The target was a helix-turn-helix DNA binding domain protein.

Target sequence: MSTPAQYRKKPVVVEALQWTGDNAEDLAEWATMPCHGAIPGSELICFMSMDDDEIFDTVESMRYDEFRAVGATAALWVNANQSWLPIKDGEWVVKDRLGFYPVEDGVFAETYEPVP

Starting binder sequence: SFEEEVRELEIAARIIARKYKVRMRVKMRDAKSAEEYLAIFEEAKGEILEIFSKVPVREVRVELSKDLIFTLYVKFPDGKEKYFEKNLKPKPKR

Predicted starting complex, target first:
Amino acid sequence: MSTPAQYRKKPVVVEALQWTGDNAEDLAEWATMPCHGAIPGSELICFMSMDDDEIFDTVESMRYDEFRAVGATAALWVNANQSWLPIKDGEWVVKDRLGFYPVEDGVFAETYEPVP
Amino acid sequence: SFEEEVRELEIAARIIARKYKVRMRVKMRDAKSAEEYLAIFEEAKGEILEIFSKVPVREVRVELSKDLIFTLYVKFPDGKEKYFEKNLKPKPKR
Repeated sequence: MSTPAQYRKKPVVVEALQWTGDNAEDLAEWATMPCHGAIPGSELICFMSMDDDEIFDTVESMRYDEFRAVGATAALWVNANQSWLPIKDGEWVVKDRLGFYPVEDGVFAETYEPVP
Repeated sequence: SFEEEVRELEIAARIIARKYKVRMRVKMRDAKSAEEYLAIFEEAKGEILEIFSKVPVREVRVELSKDLIFTLYVKFPDGKEKYFEKNLKPKPKR
């Protein structure tokens, strides 16, 4: 019979930037990933404000309506999910080895601390 | 297939145009003169042309208008032409 043992996760330092509602271009500049199978040197921008005029080229109209319905103010490409996810003002975009993912502000405050 | 390859190039060109729109708009926040705006554009243009020098497109042009409209023109291997136009003027706040 296998019995659970206790482990502590190794600490990992990550980069994160909060979506404030008005810093979309800072997020778009920072949150990029290489595009495999595309032109060398091309990078996918993983963040887009829902107000961006290119939003319909990025998120299909049916997904746009879904995002608006849940109160999303931006979309984030989460590479682990291979999909765009809705995010709201105040959520954090966190980069780790797998790509970008969203963290709610309260959860971020509980689980991350600044590095001195 | 050839058609799939051309479609992938079109998608990549759109991605590149958007990347450099964002890059230029961020850098232009701190620009104080027409000379600084042009220097930022010329850097981006050089990078874009280098990227496209490595792929089988027939022609690439990169232009900036007086109204700060950035245009990436690409002629694809099948002869199709696309213009990707991006406004570099700052957006008003939400």

Every structure and effect described here was computed rather than measured.

## Round 1: I15K/R29K

The I15K/R29K variant was predicted to associate far less readily than the starting binder, which remained the parent sequence. In the binder's first helix, I15 had rested against target C35 and L44, while R29 formed salt bridges with target E25 and D26. The variant could not be placed reliably on the target, so neither lysine could be singled out as the cause.

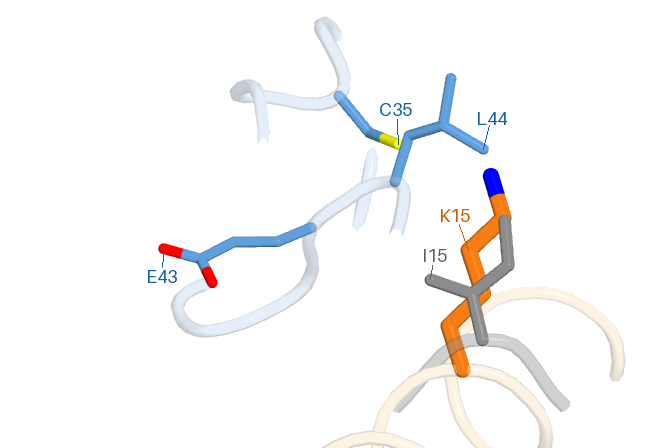
I15K beside target C35, E43 and L44, with the old side chain gray, the new one orange and target residues blue. Throughout, dashed lines are the polar contacts of just the one model drawn; the discussion ignores those that don't recur across predictions.

## Round 2: V55L/K86Y

Introducing V55L/K86Y was expected to weaken binding greatly. In a binder loop, leucine kept the valine's contact with target I39. On the third strand, tyrosine replaced the lysine's salt bridge to target E54 with a hydrogen bond. Losing a positive charge beside that carboxylate may have contributed, although binder R14 now paired with it. Neither change was kept.

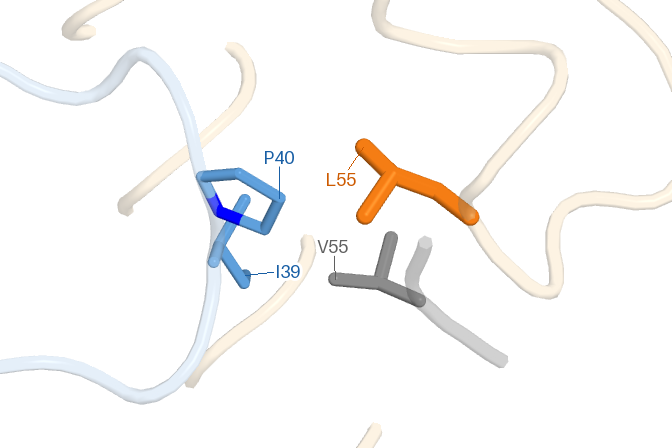
V55L beside target I39 and P40.

## Round 3: K86Y/K91R

Upon K86Y/K91R, the modelled complex formed less readily. Binder Y86 lay against target E54 without the former salt bridge. Loop residue K91 had only grazed the target, whereas arginine hydrogen-bonded to the backbone of target D51 and paired with D53. These gains apparently did not offset the losses, which included the bridge from binder R18 to target D52. The parent sequence stood.

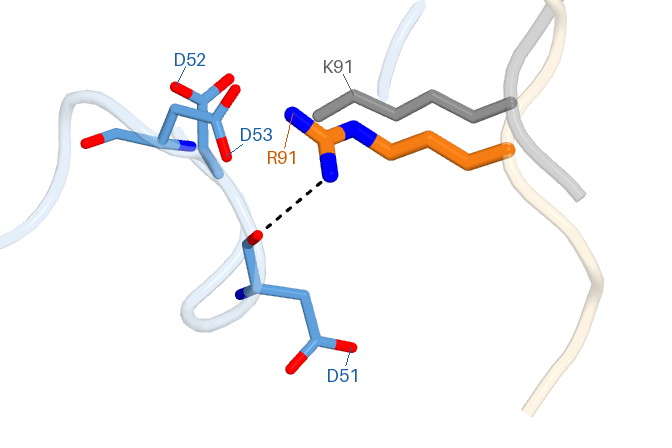
K91R near target D51, D52 and D53.

## Round 4: E8N

With E8N, predicted affinity stayed near that of the parent sequence. This first-helix position lay at the rim of the interface, where glutamate brushed target G37 and asparagine brushed A38. Its charge seemed to matter little, and the change was not adopted.

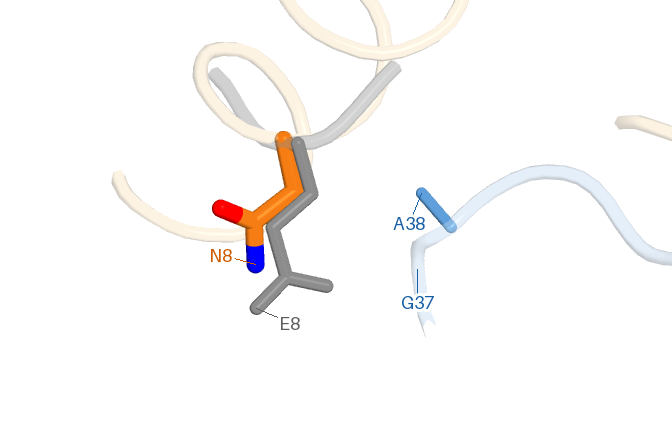
E8N near target G37 and A38.

## Round 5: V55L

V55L alone decreased predicted affinity relative to the parent sequence. Leucine still met target I39, but binder L9 lost touch with that residue, and other first-helix contacts were rearranged. The longer side chain may have altered how the binder sat, despite being hydrophobic like valine. It was discarded.

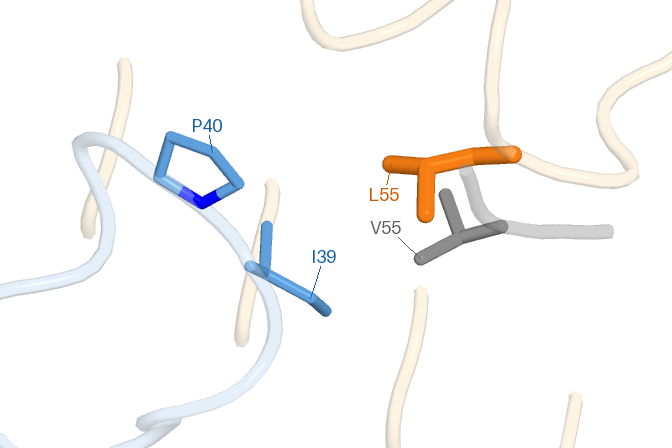
V55L with target I39 and P40.

## Round 6: V55L/K66E

The V55L/K66E variant was predicted to associate less readily than the parent sequence, and was set aside. Binder loop position 66 made no lasting target contact with either charge. L55 again touched target I39, and this time binder F52 lost its contact there. The resemblance to V55L alone suggested that leucine accounted for the decline.

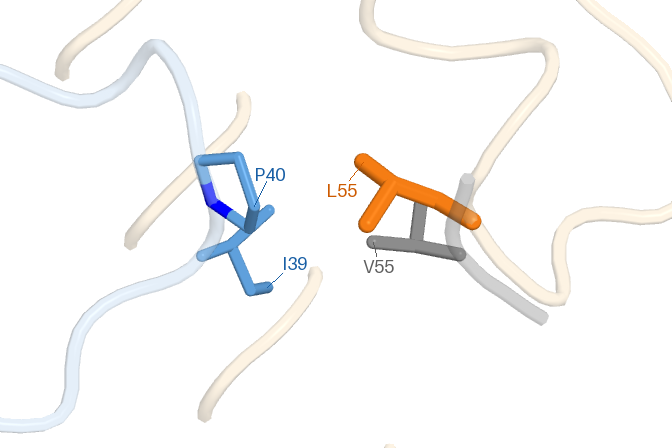
V55L next to target I39 and P40.

## Round 7: F52Y/V55M

With F52Y/V55M introduced, binding was expected to weaken sharply. Binder F52, in the second helix, and V55 had both leaned on target I39, and neither replacement held a steady contact. The hydrophobic cluster around that isoleucine may have had no room for an added hydroxyl, a longer chain or the two together. Both changes were dropped.

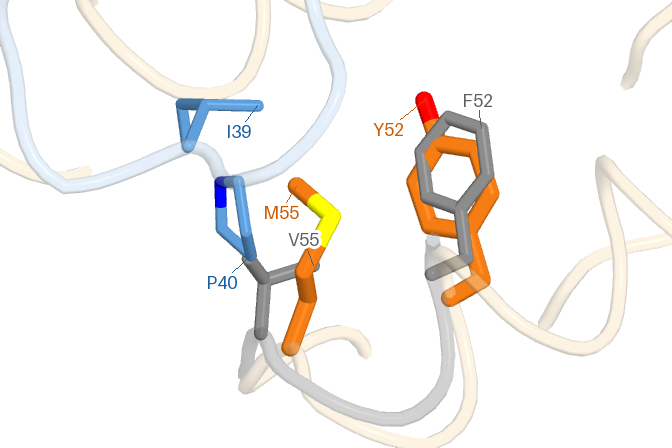
F52Y/V55M with target I39 and P40.

## Round 8: E8S/K86P

Upon E8S/K86P, the complex was predicted to form less readily, and the parent sequence was retained. Binder S8 only skimmed target A38, while proline abolished the packing and salt bridge of K86 with target E54. Since position 8 had tolerated asparagine, proline was the likelier cause: it has no charge and generally suits strands poorly.

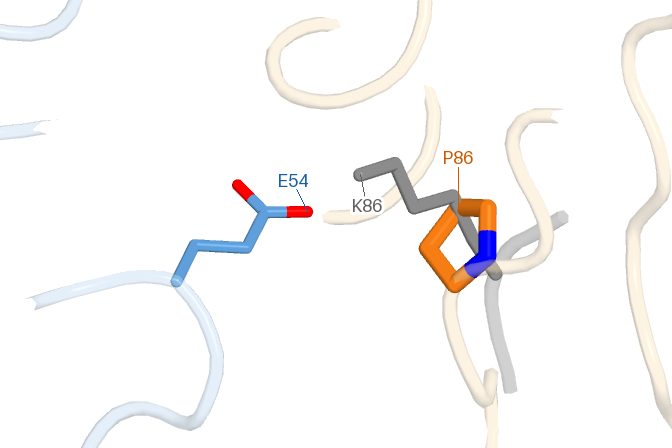
K86P with target E54.

## Round 9: R25H

R25H left predicted affinity greatly diminished, and was rejected. In the binder's first helix, arginine had lain against target E25 and formed a salt bridge with it. Histidine preserved the packing but offered only a hydrogen bond, and binder R18 also lost its bridge to target D52. A shorter, mostly neutral side chain appeared a poor partner for this acidic target helix.

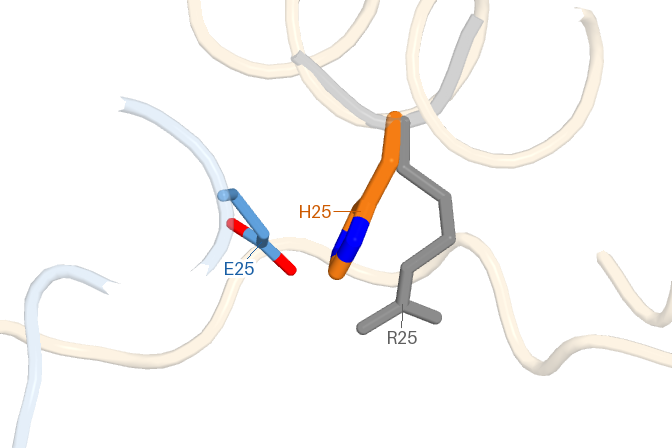
R25H beside target E25.

## Round 10: R18E/V55S

For R18E/V55S, computed affinity fell far below that of the parent sequence. Binder R18, in the first helix, had stretched across target I45 and M48 and paired with D52 and E54. Glutamate kept the nonpolar contacts but brought a negative charge close to those carboxylates, while S55 still touched target I39. Repulsion was a plausible cause, though the serine's share was unknown. Neither change survived.

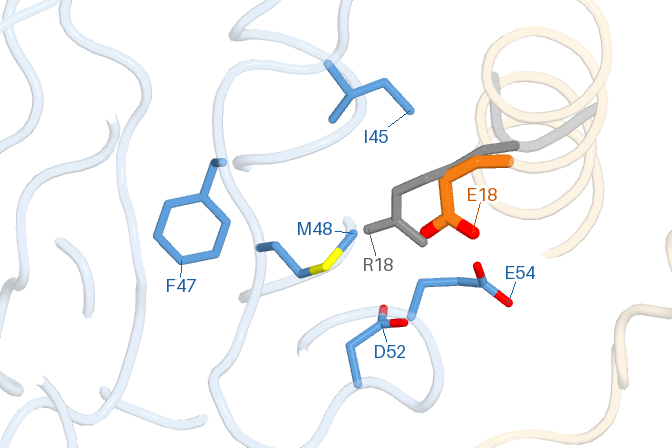
R18E among target I45, M48, D52 and E54.

## Round 11: R18I/V55E

The R18I/V55E variant was predicted to associate less readily than the parent sequence, and was not kept. Binder I18 touched target E54 but could form no salt bridge, and E55 put a charge against nonpolar target I39. The decline was milder than with R18E/V55S, consistent with a neutral residue at position 18 costing less than a repelling one, although position 55 also differed.

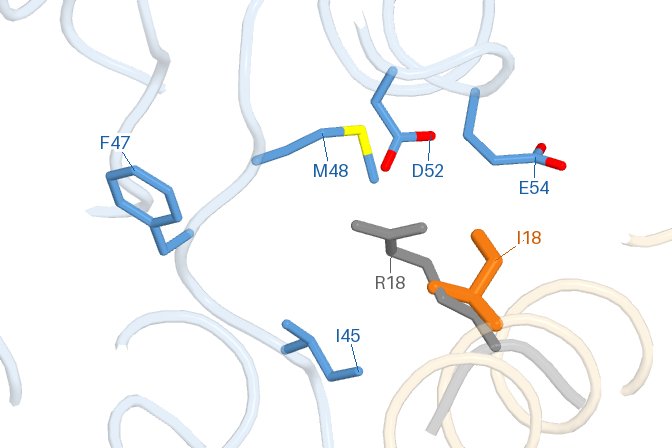
R18I among target I45, M48, D52 and E54.

## Round 12: E10Q/K19R

Introducing E10Q/K19R was expected to improve binding, and this variant became the parent sequence. Both positions lay in the binder's first helix, but residue 10 had no stable target contact before or after. Arginine preserved the lysine's salt bridge to target E43, added one to target E29, and lay against T32 and I45. Its reach and broad guanidinium group probably helped, though the changes were not tested separately.

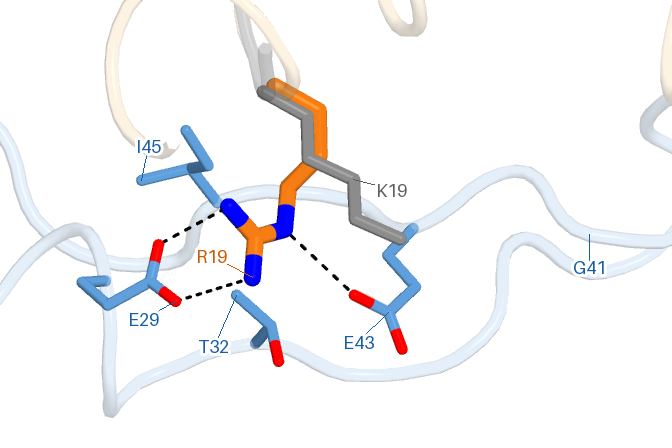
K19R among target E29, T32, E43 and I45.

## Round 13: E5K

Upon E5K, the modelled complex formed about as readily as with the new parent sequence. Neither side chain engaged the target from this early turn of the first helix, which probably explained why reversing the charge did so little. Glutamate was retained.

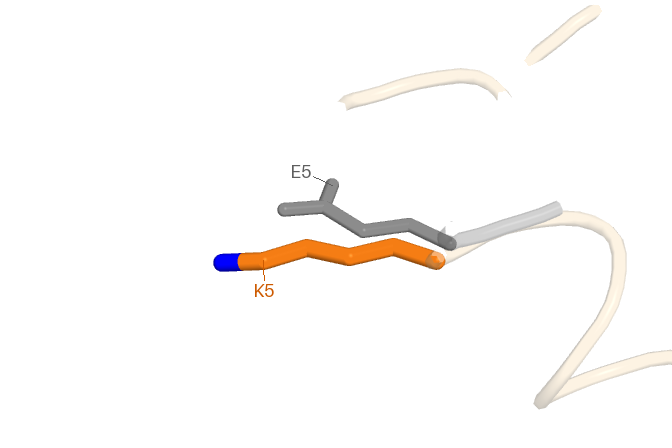
E5K, with no target residue close enough to be drawn.

## Round 14: I15N

With I15N, predicted affinity improved over the parent sequence, and the change was carried forward. Isoleucine had touched target C35, whereas asparagine settled against target S42 and hydrogen-bonded to its backbone. Binder R18 also gained a hydrogen bond to target T58 while leaving I45 and M48. A short, neutral amide seemed well matched to the backbone of this target loop. Polarity alone might not suffice, since lysine here had been part of the unfavorable pair in round 1.

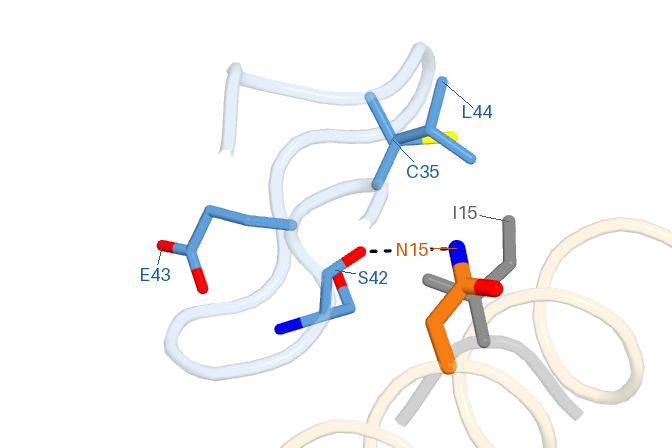
I15N among target C35, S42, E43 and L44.

## Round 15: V22Q

V22Q greatly decreased predicted affinity relative to the parent sequence, and was discarded. Like valine, glutamine sat against target A28 and E29, and it even added a hydrogen bond to the latter. However, binder R25, a helical turn away, lost its packing and salt bridge with target E25. The larger residue may have disturbed the fit between the helices, sacrificing the same bridge lost in round 9.

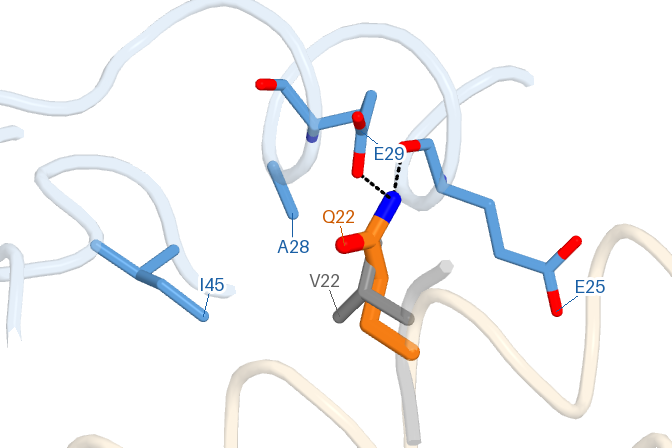
V22Q among target E25, A28, E29 and I45.

## Round 16: R19F

The R19F variant was predicted to associate far less readily than the parent sequence. Phenylalanine contacted target T32, E43 and I45 but gave up the salt bridge to E43, and binder N15 lost its hold on target S42. New nonpolar contacts elsewhere, with target I39 and M48, apparently could not replace these polar interactions. Arginine stayed.

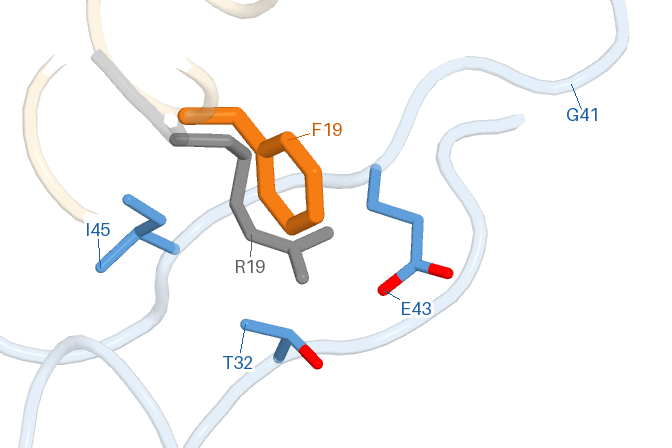
R19F among target T32, G41, E43 and I45.

## Round 17: R19F/R23K

With R19F/R23K introduced, binding was expected to be much weaker. Binder R23 had only grazed target E29, and lysine made no lasting contact. F19 again lacked the bridge to target E43, and binder N15 again left target S42. Phenylalanine alone had caused a large decline, and the lysine did not rescue it. Neither was kept.

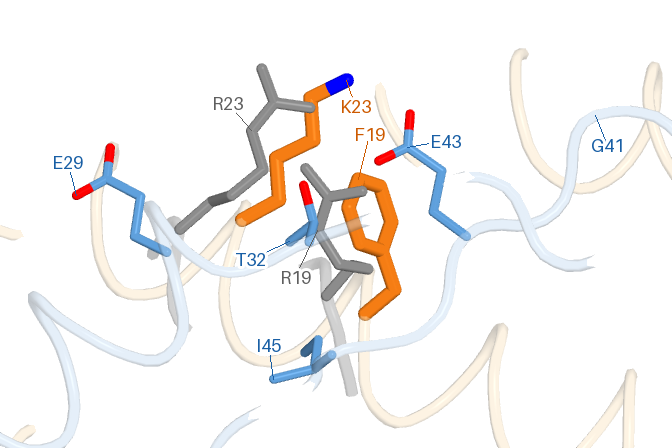
R19F/R23K among target E29, T32, E43 and I45.

## What the predictions favored

The best design carried E10Q/I15N/K19R and was predicted to bind far better than the starting binder.

Final sequence: SFEEEVRELQIAARNIARRYKVRMRVKMRDAKSAEEYLAIFEEAKGEILEIFSKVPVREVRVELSKDLIFTLYVKFPDGKEKYFEKNLKPKPKR

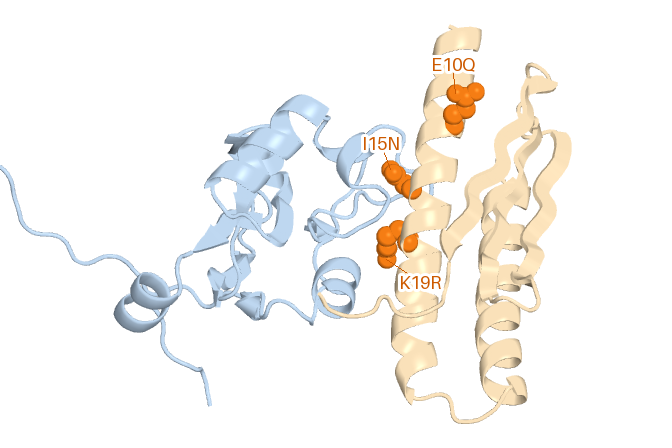
The whole final complex, with the target pale blue, the binder pale orange and the changed side chains as orange spheres.

The predictions favored a binder helix presenting long, positive side chains to an acidic surface: R18 to target E54, R19 to target E43, R25 to target E25 and R29 to target D26. Among these, they favored asparagine at binder position 15 for the backbone of target S42, and compact valine at 22 against target A28 and E29. The binder's small, nonpolar A12 and V55 covered target I39, while its K86, K93 and R94 paired with target E54, D22 and D51, respectively.

The computed outcomes argued against replacing the arginines at binder positions 19 and 25 with aromatic rings, or enlarging the valines at 22 and 55. On the evidence of paired changes only, they also discouraged removing the positive charge at 18 or 86. Charge changes at peripheral positions 5 and 8 did little, and a new hydrogen bond was no assurance of better predicted binding when an existing salt bridge was lost with it.